# Shaping a nanobody against a ribosomal protein acetyltransferase

The starting design was a nanobody modelled against [ribosomal protein bS18]-alanine N-acetyltransferase. Its long CDR3 loop lay across an aromatic-rich surface, with CDR2 and part of the framework alongside.

Target sequence: MRKSMMDIQLRKATLADLDGIMEVEVQSFTLPWSREAFYNEFVKNHFAVYFVLEDKERIIGYCGVWLVVDEAHITNIAVLPEYRGQKLGELLLRSMMEFASESGAKSMTLEVRVSNTIAQSLYKKLGFFEGGIRKNYYSDNQEDALVMWVNL

Starting nanobody: EVQLVESGGRLVRTGGSLRLSCAASGFELDIDVMGWFRQAPGKEREVVAAIKLDGNRATHASFVKGRFTISRDNAKNTVYLQMNSLKPEDTAVYYCAAAFFSGRDYGEPKFYWGQGTQVTVSS

In silico complex, binder last:
Amino acid sequence: MRKSMMDIQLRKATLADLDGIMEVEVQSFTLPWSREAFYNEFVKNHFAVYFVLEDKERIIGYCGVWLVVDEAHITNIAVLPEYRGQKLGELLLRSMMEFASESGAKSMTLEVRVSNTIAQSLYKKLGFFEGGIRKNYYSDNQEDALVMWVNL
Amino acid sequence: EVQLVESGGRLVRTGGSLRLSCAASGFELDIDVMGWFRQAPGKEREVVAAIKLDGNRATHASFVKGRFTISRDNAKNTVYLQMNSLKPEDTAVYYCAAAFFSGRDYGEPKFYWGQGTQVTVSS
């Protein structure tokens, strides 16, 4: 009670969530996507679907996916720093996997830094397997990406 | 500059057939997805068909399934929409789209529209 009790809600995002998503984005990454990039995901990109985590009325996390034909490709997954360590990233990803499966996707893929062993362990726990390396993938430090896949 | 050029839209009679084409140019990265969308007057733009270019896997909207087929030219970034058994309800401007996927820290995703081609189906 002395710390605000969390009331976590997961729901499909709309354009009205753009400010909240941007708050999560700028607090989570040193190379945040522009507001325009997210705007275009909501108004131009008919393949993109986003979900948000809400604590009461505050957006505290999001996950994005492109659903194309029978494949889902995660664009981003993020949780505010002060909400990490509570399996909320796992909740977002499990929910997105379920949504993608219900929408007709038969597989899901993502990229992850080869150095990010914590995220890789989570993805393996959720059934993702290693599918290859994209050399020098990340723009900030030229780190390799591990491509991971899961059957849905 | 990325360009998508649609062609092939015209007036056809109910029951007729039409083939649309869309050529993409002006980019150095491979396109991940191309698709056809349509917009009738006073309605929202809706997906008709999409194809992933890495394996020619396609999907079609339920309202056109069995009548429309999206395909690609293996030699170039060109997609087609074969439209058979046309109905007056298919009257719309048809738009080509091309999408470039991007995940975190690689870049930003890009999505481009063509100018559209008018298809009119008469009674």

All structures and binding effects here came from computational prediction, not laboratory measurement. Numbering runs sequentially along each chain rather than following an antibody scheme, and residues are the nanobody's unless marked as the target's.

In CDR3, Phe101 rested against target Trp66 and His73, Glu108 and Pro109 against target Trp33, and Phe111 against target Phe47. In CDR2, Lys52 and Arg57 formed salt bridges with target Glu71. Each round added mutations to the best design so far, and only improvements were carried forward.

## CDR3 and the aromatic surface

In round 1, scoring of tyrosine in place of Phe100, proline in place of Arg104 and isoleucine in place of Phe111 put predicted binding far below the start. Proline gave up arginine's hydrogen bonds and its salt bridge to target Glu25, while Ile111 lost target Phe47. Either loss could have mattered.

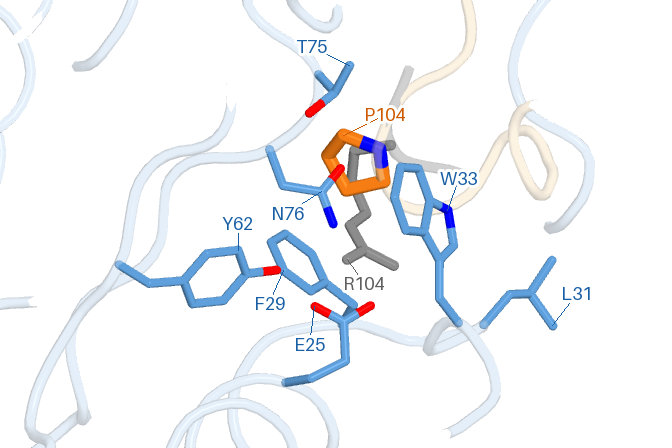
Proline in place of Arg104 near target Glu25, Phe29 and Asn76, with the old side chain gray, the new one orange and target residues blue. The close-ups each come from a single predicted structure, whose polar contacts are dashed; the description keeps to bonds found in a majority of the models.

The round 2 variant, with valine in place of Ala58, tryptophan in place of Phe100 and asparagine in place of Glu108, was a far weaker predicted binder than the start. Positions 58 and 100 had hardly met the target. The shorter Asn108 lost target Trp33 and the hydrogen bonds to target Ser34, suggesting that glutamate's reach was useful.

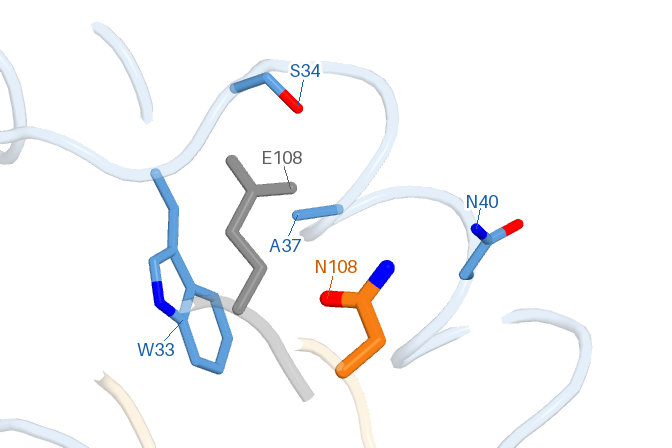
Asparagine in place of Glu108, beside target Trp33, Ser34 and Ala37.

With leucine in place of Arg57 and tyrosine in place of Phe111, round 3 was predicted to underperform the start badly. No reliable pose emerged, although leucine could not have kept arginine's salt bridges to target Asp70 and Glu71.

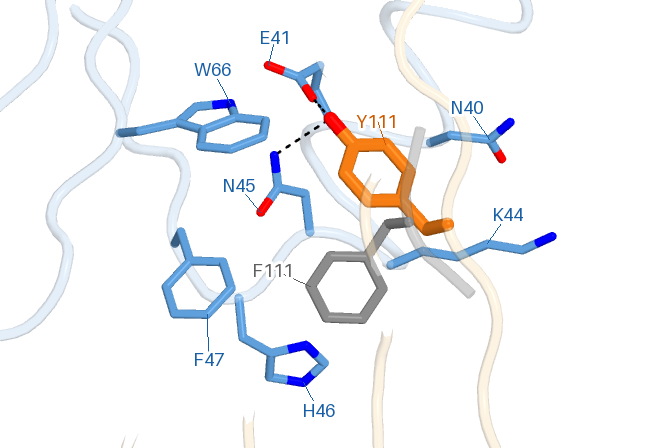
Tyrosine in place of Phe111, near target Asn45 and Phe47.

Round 4 put methionine in place of Ala50 and tyrosine in place of Pro109, and computed binding fell far below the start. The complex could not be modelled with confidence. The compact originals had nestled against target Phe47 and Trp33 respectively, so crowding was a possible cause.

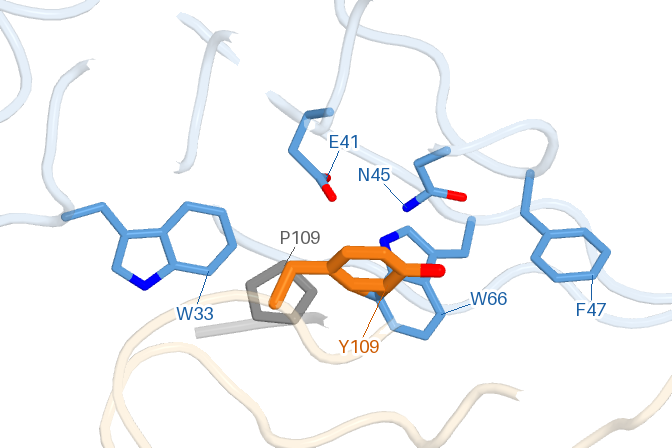
Tyrosine in place of Pro109, near target Trp33, Glu41 and Trp66.

## The acidic patch and the middle of CDR3

Phenylalanine in place of Arg57 and tryptophan in place of Phe100 made round 5 a much weaker predicted binder than the start. Phe57 found no lasting partner to replace the salt bridges, and Trp100 only grazed target Trp66. An uncharged ring seemed a poor match for the acidic patch.

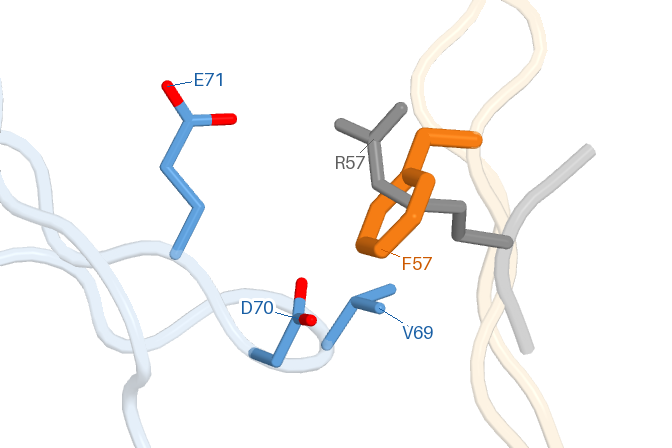
Phenylalanine in place of Arg57, near target Asp70 and Glu71.

With proline in place of Arg104 and serine in place of Tyr106, round 6 outperformed the start in prediction and became the best design so far. Pro104 still lay against target Phe29 and Asn76. Ser106 kept both the contact with target Tyr137 and the backbone hydrogen bond to target Ser139. Proline may have stiffened the loop, though neither mutation was tested alone. Its success here suggested that round 1 had suffered from the accompanying mutations.

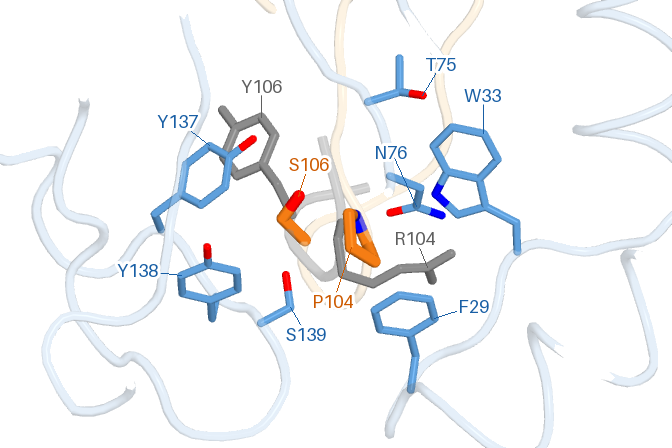
Proline in place of Arg104 and serine in place of Tyr106, with target Phe29, Asn76 and Tyr137.

In round 7, isoleucine in place of Val33, tyrosine in place of Phe100 and glycine in place of Ser102 put predicted binding below round 6. Asp32 gained a salt bridge to target Arg134, but Ile33 and Ala99 both lost touch with target Phe47, perhaps an unfavorable trade.

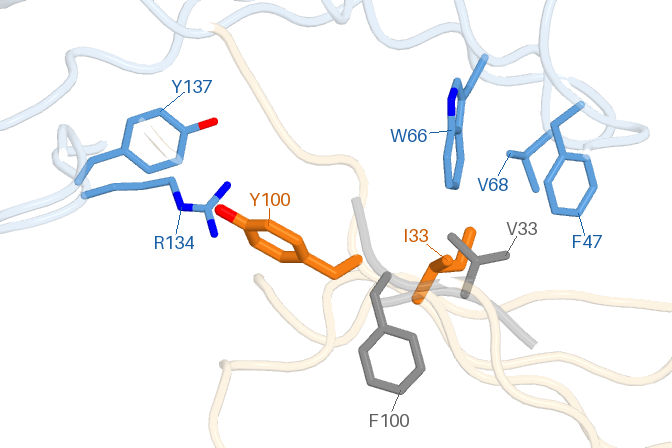
Isoleucine in place of Val33 and tyrosine in place of Phe100, near target Phe47, Trp66 and Val68.

## CDR2 and the returning stretch of CDR3

The round 8 variant, with tyrosine in place of both Thr59 and Phe111 and asparagine in place of Pro109, was computed to bind far more weakly than round 6. Asn109 hydrogen-bonded to target Glu41 but left target Trp66, and Tyr111 left target Phe47. The new contacts apparently did not repay the disturbed ring packing.

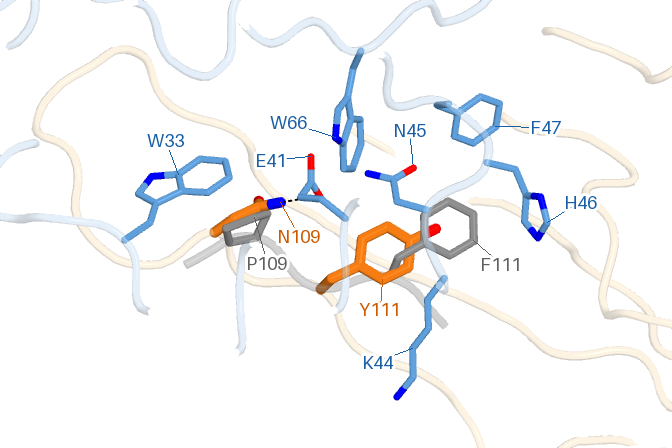
Tyrosine in place of Phe111 and asparagine in place of Pro109, near target Glu41, Phe47 and Trp66.

With glutamine in place of Arg57, tyrosine in place of Phe100 and asparagine in place of Ser106, round 9 fell far short of round 6 in predicted binding. Asn106 gained hydrogen bonds, but neutral Gln57 lost the salt bridge to target Glu71, again suggesting that charge mattered there.

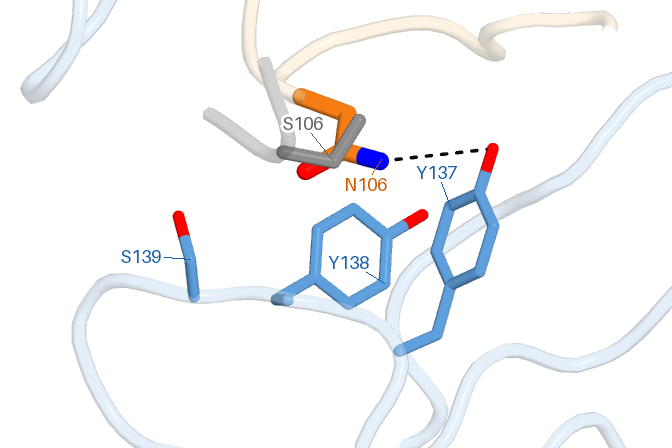
Asparagine in place of Ser106, beside target Tyr137, Tyr138 and Ser139.

Round 10 put valine in place of Arg57 and tyrosine in place of both Thr59 and Glu108, and the prediction ranked it far below round 6. The side chains that had bonded to target Glu71 and Ser34 were gone, and no dependable pose showed what their replacements did.

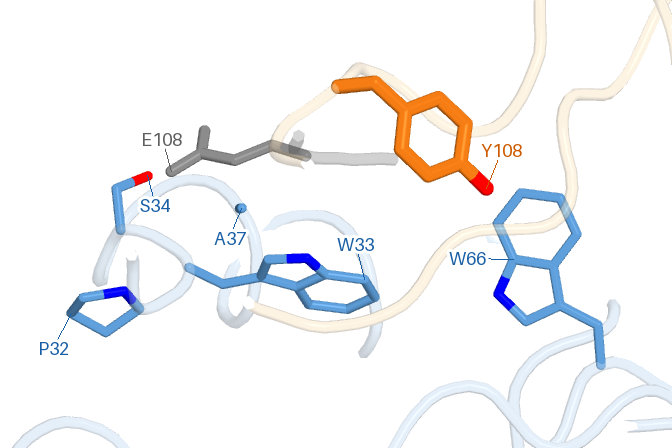
Tyrosine in place of Glu108, near target Trp33 and Ser34.

Isoleucine in place of Glu108 and aspartate in place of Pro109 made round 11 a far weaker predicted binder than round 6. Its placement was uncertain. Isoleucine's side chain could not hydrogen-bond to target Ser34, and aspartate may have been repelled by target Glu41.

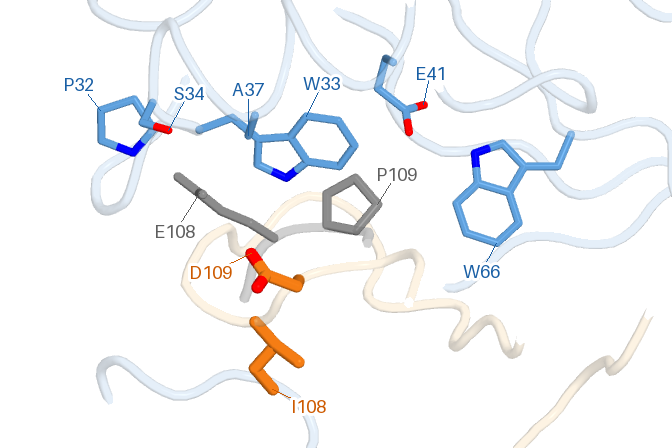
Isoleucine in place of Glu108 and aspartate in place of Pro109, near target Trp33, Ser34 and Glu41.

With leucine in place of Phe100 and methionine in place of Phe111, round 12 was predicted to underperform round 6 by a wide margin. Leu100 stayed peripheral. Met111 kept target Asn45 and Phe47 but lost target Lys44, and Ala99 lost target Phe47. A flexible chain may have been a poor substitute for a flat ring.

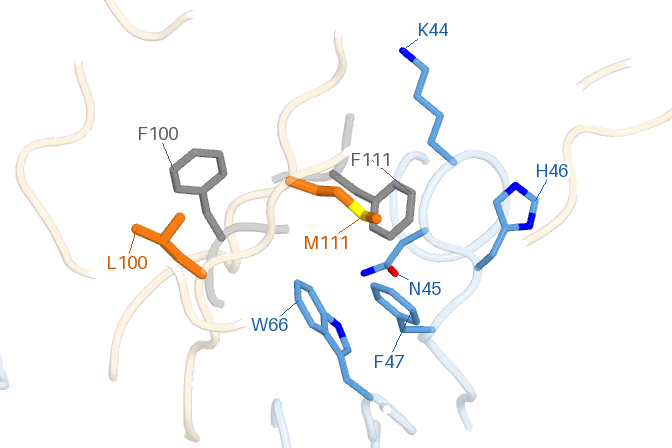
Methionine in place of Phe111 and leucine in place of Phe100, near target Lys44, Phe47 and Trp66.

## Along the CDR3 backbone

In round 13, asparagine in place of both Thr59 and Gly107, plus leucine in place of Pro104, put computed binding far below round 6. The nanobody shifted. Leu104 left target Phe29 and reached target Glu111 and Tyr123, while Phe101 lost target Ile74 and Thr75. Replacing proline and glycine may have changed the loop's preferred shape.

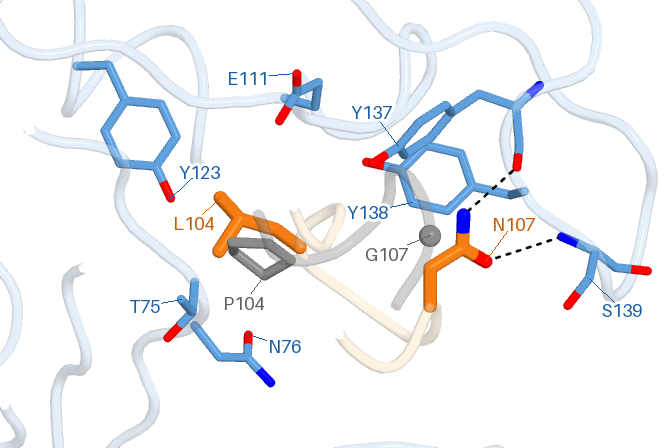
Leucine in place of Pro104 and asparagine in place of Gly107 near target Asn76, Glu111 and Tyr138, with the old binder overlaid on the new pose.

The round 14 variant, with asparagine in place of Lys52, proline in place of Phe101 and glycine in place of Asp105, was expected to bind far more weakly than round 6. It yielded no trustworthy pose. The mutations removed a well-packed ring and the charges that had paired with target Glu71 and Arg113, leaving several possible causes.

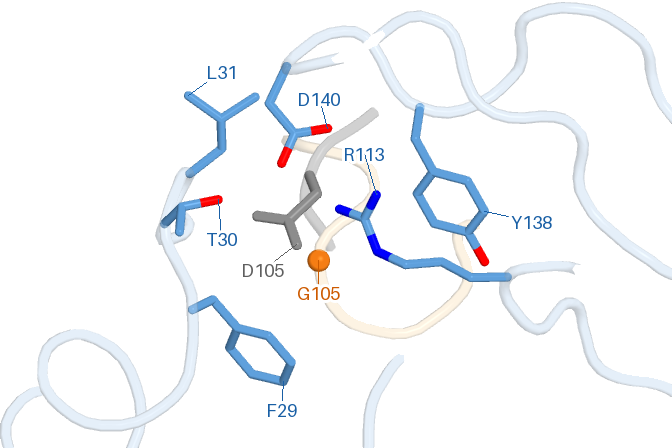
Glycine in place of Asp105, near target Thr30, Leu31 and Arg113.

With threonine in place of Gly107 and leucine in place of Phe111, round 15 trailed round 6 badly in predicted binding. Thr107 kept the backbone hydrogen bond to target Trp33, but Leu111 lost target Lys44 and Phe47, consistent with a preference for phenylalanine there.

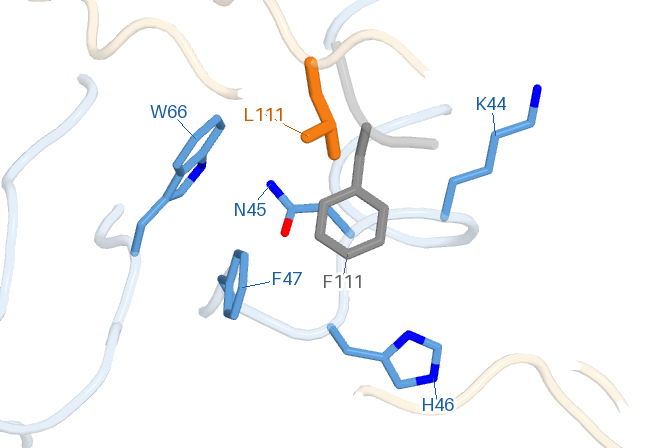
Leucine in place of Phe111, near target Lys44, Asn45 and Phe47.

## Around target His73 and Arg134

Round 16 put phenylalanine in place of Asp54, valine in place of Phe101 and glycine in place of Ser102, and predicted binding rose above round 6, making this the best design so far. Asp54 had only brushed target Arg134, whereas Phe54 lay along target Gly131 through Arg134 and against target Val147. The smaller Val101 still met target Trp66 and His73, and Gly102 stayed marginal. The new nonpolar packing plausibly helped, as might a salt bridge from Asp32 to target Arg134.

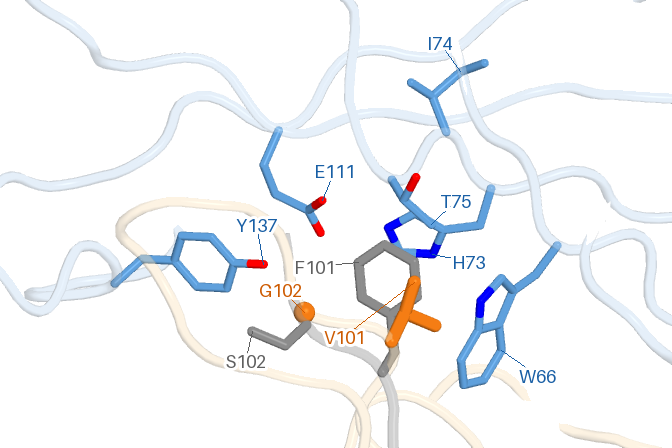
Valine in place of Phe101 and glycine in place of Ser102, near target Trp66, His73 and Tyr137.

The round 17 variant, with proline in place of Ile31, isoleucine in place of Val33 and asparagine in place of Lys52, was a stronger predicted binder than round 16 and was kept. Val33 had drifted out of contact, but the larger Ile33 reached target His73, while Asn52 gave up lysine's hydrogen bond to that residue. Pro31 only skimmed target Arg134, though the backbone of neighboring Asp30 gained a hydrogen bond to it. Ile33 and Asn52 had each appeared in losing rounds, so their value may have depended on context.

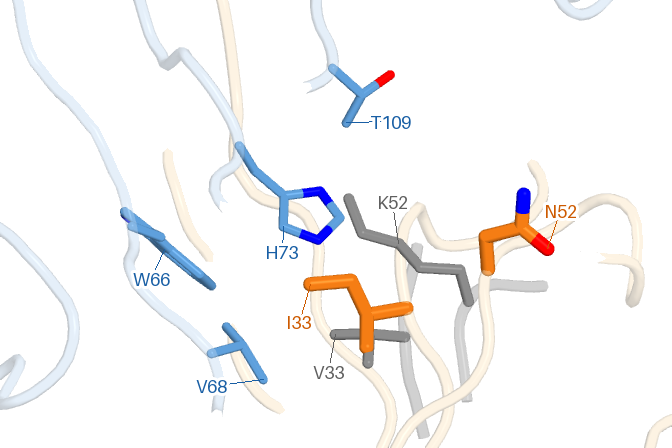
Isoleucine in place of Val33 and asparagine in place of Lys52, near target Val68 and His73.

## The whole interface

The best design overall combined the mutations of rounds 6, 16 and 17. Its interface was confidently modelled, and its predicted binding was far better than the start's.

Final nanobody: EVQLVESGGRLVRTGGSLRLSCAASGFELDPDIMGWFRQAPGKEREVVAAINLFGNRATHASFVKGRFTISRDNAKNTVYLQMNSLKPEDTAVYYCAAAFVGGPDSGEPKFYWGQGTQVTVSS

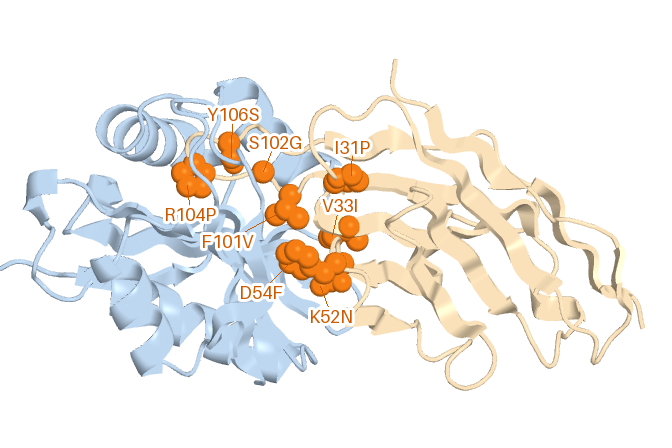
The final complex, with the target pale blue, the nanobody pale orange and side chains that differ from the start as orange spheres.

Because mutations always came in groups, the preferences of single positions remained inferences. The predictions favored keeping positive Arg57 against target Glu71, acidic Asp105 against target Arg113, and Glu108 within hydrogen-bonding reach of target Ser34. On the aromatic surface of target Trp33, Phe47 and Trp66, they favored tiny Gly107, compact Pro109 and the unmodified ring of Phe111.

Predicted gains came with proline at 104, serine at 106, an aromatic ring at 54, and branched nonpolar side chains at 33 and 101 beside target His73. The predictions argued against removing the charge at 57 or replacing Thr59, Gly107, Glu108, Pro109 or Phe111. Every variant that changed Phe100 also lost, for reasons its slight contact did not explain, so they favored leaving that residue alone too.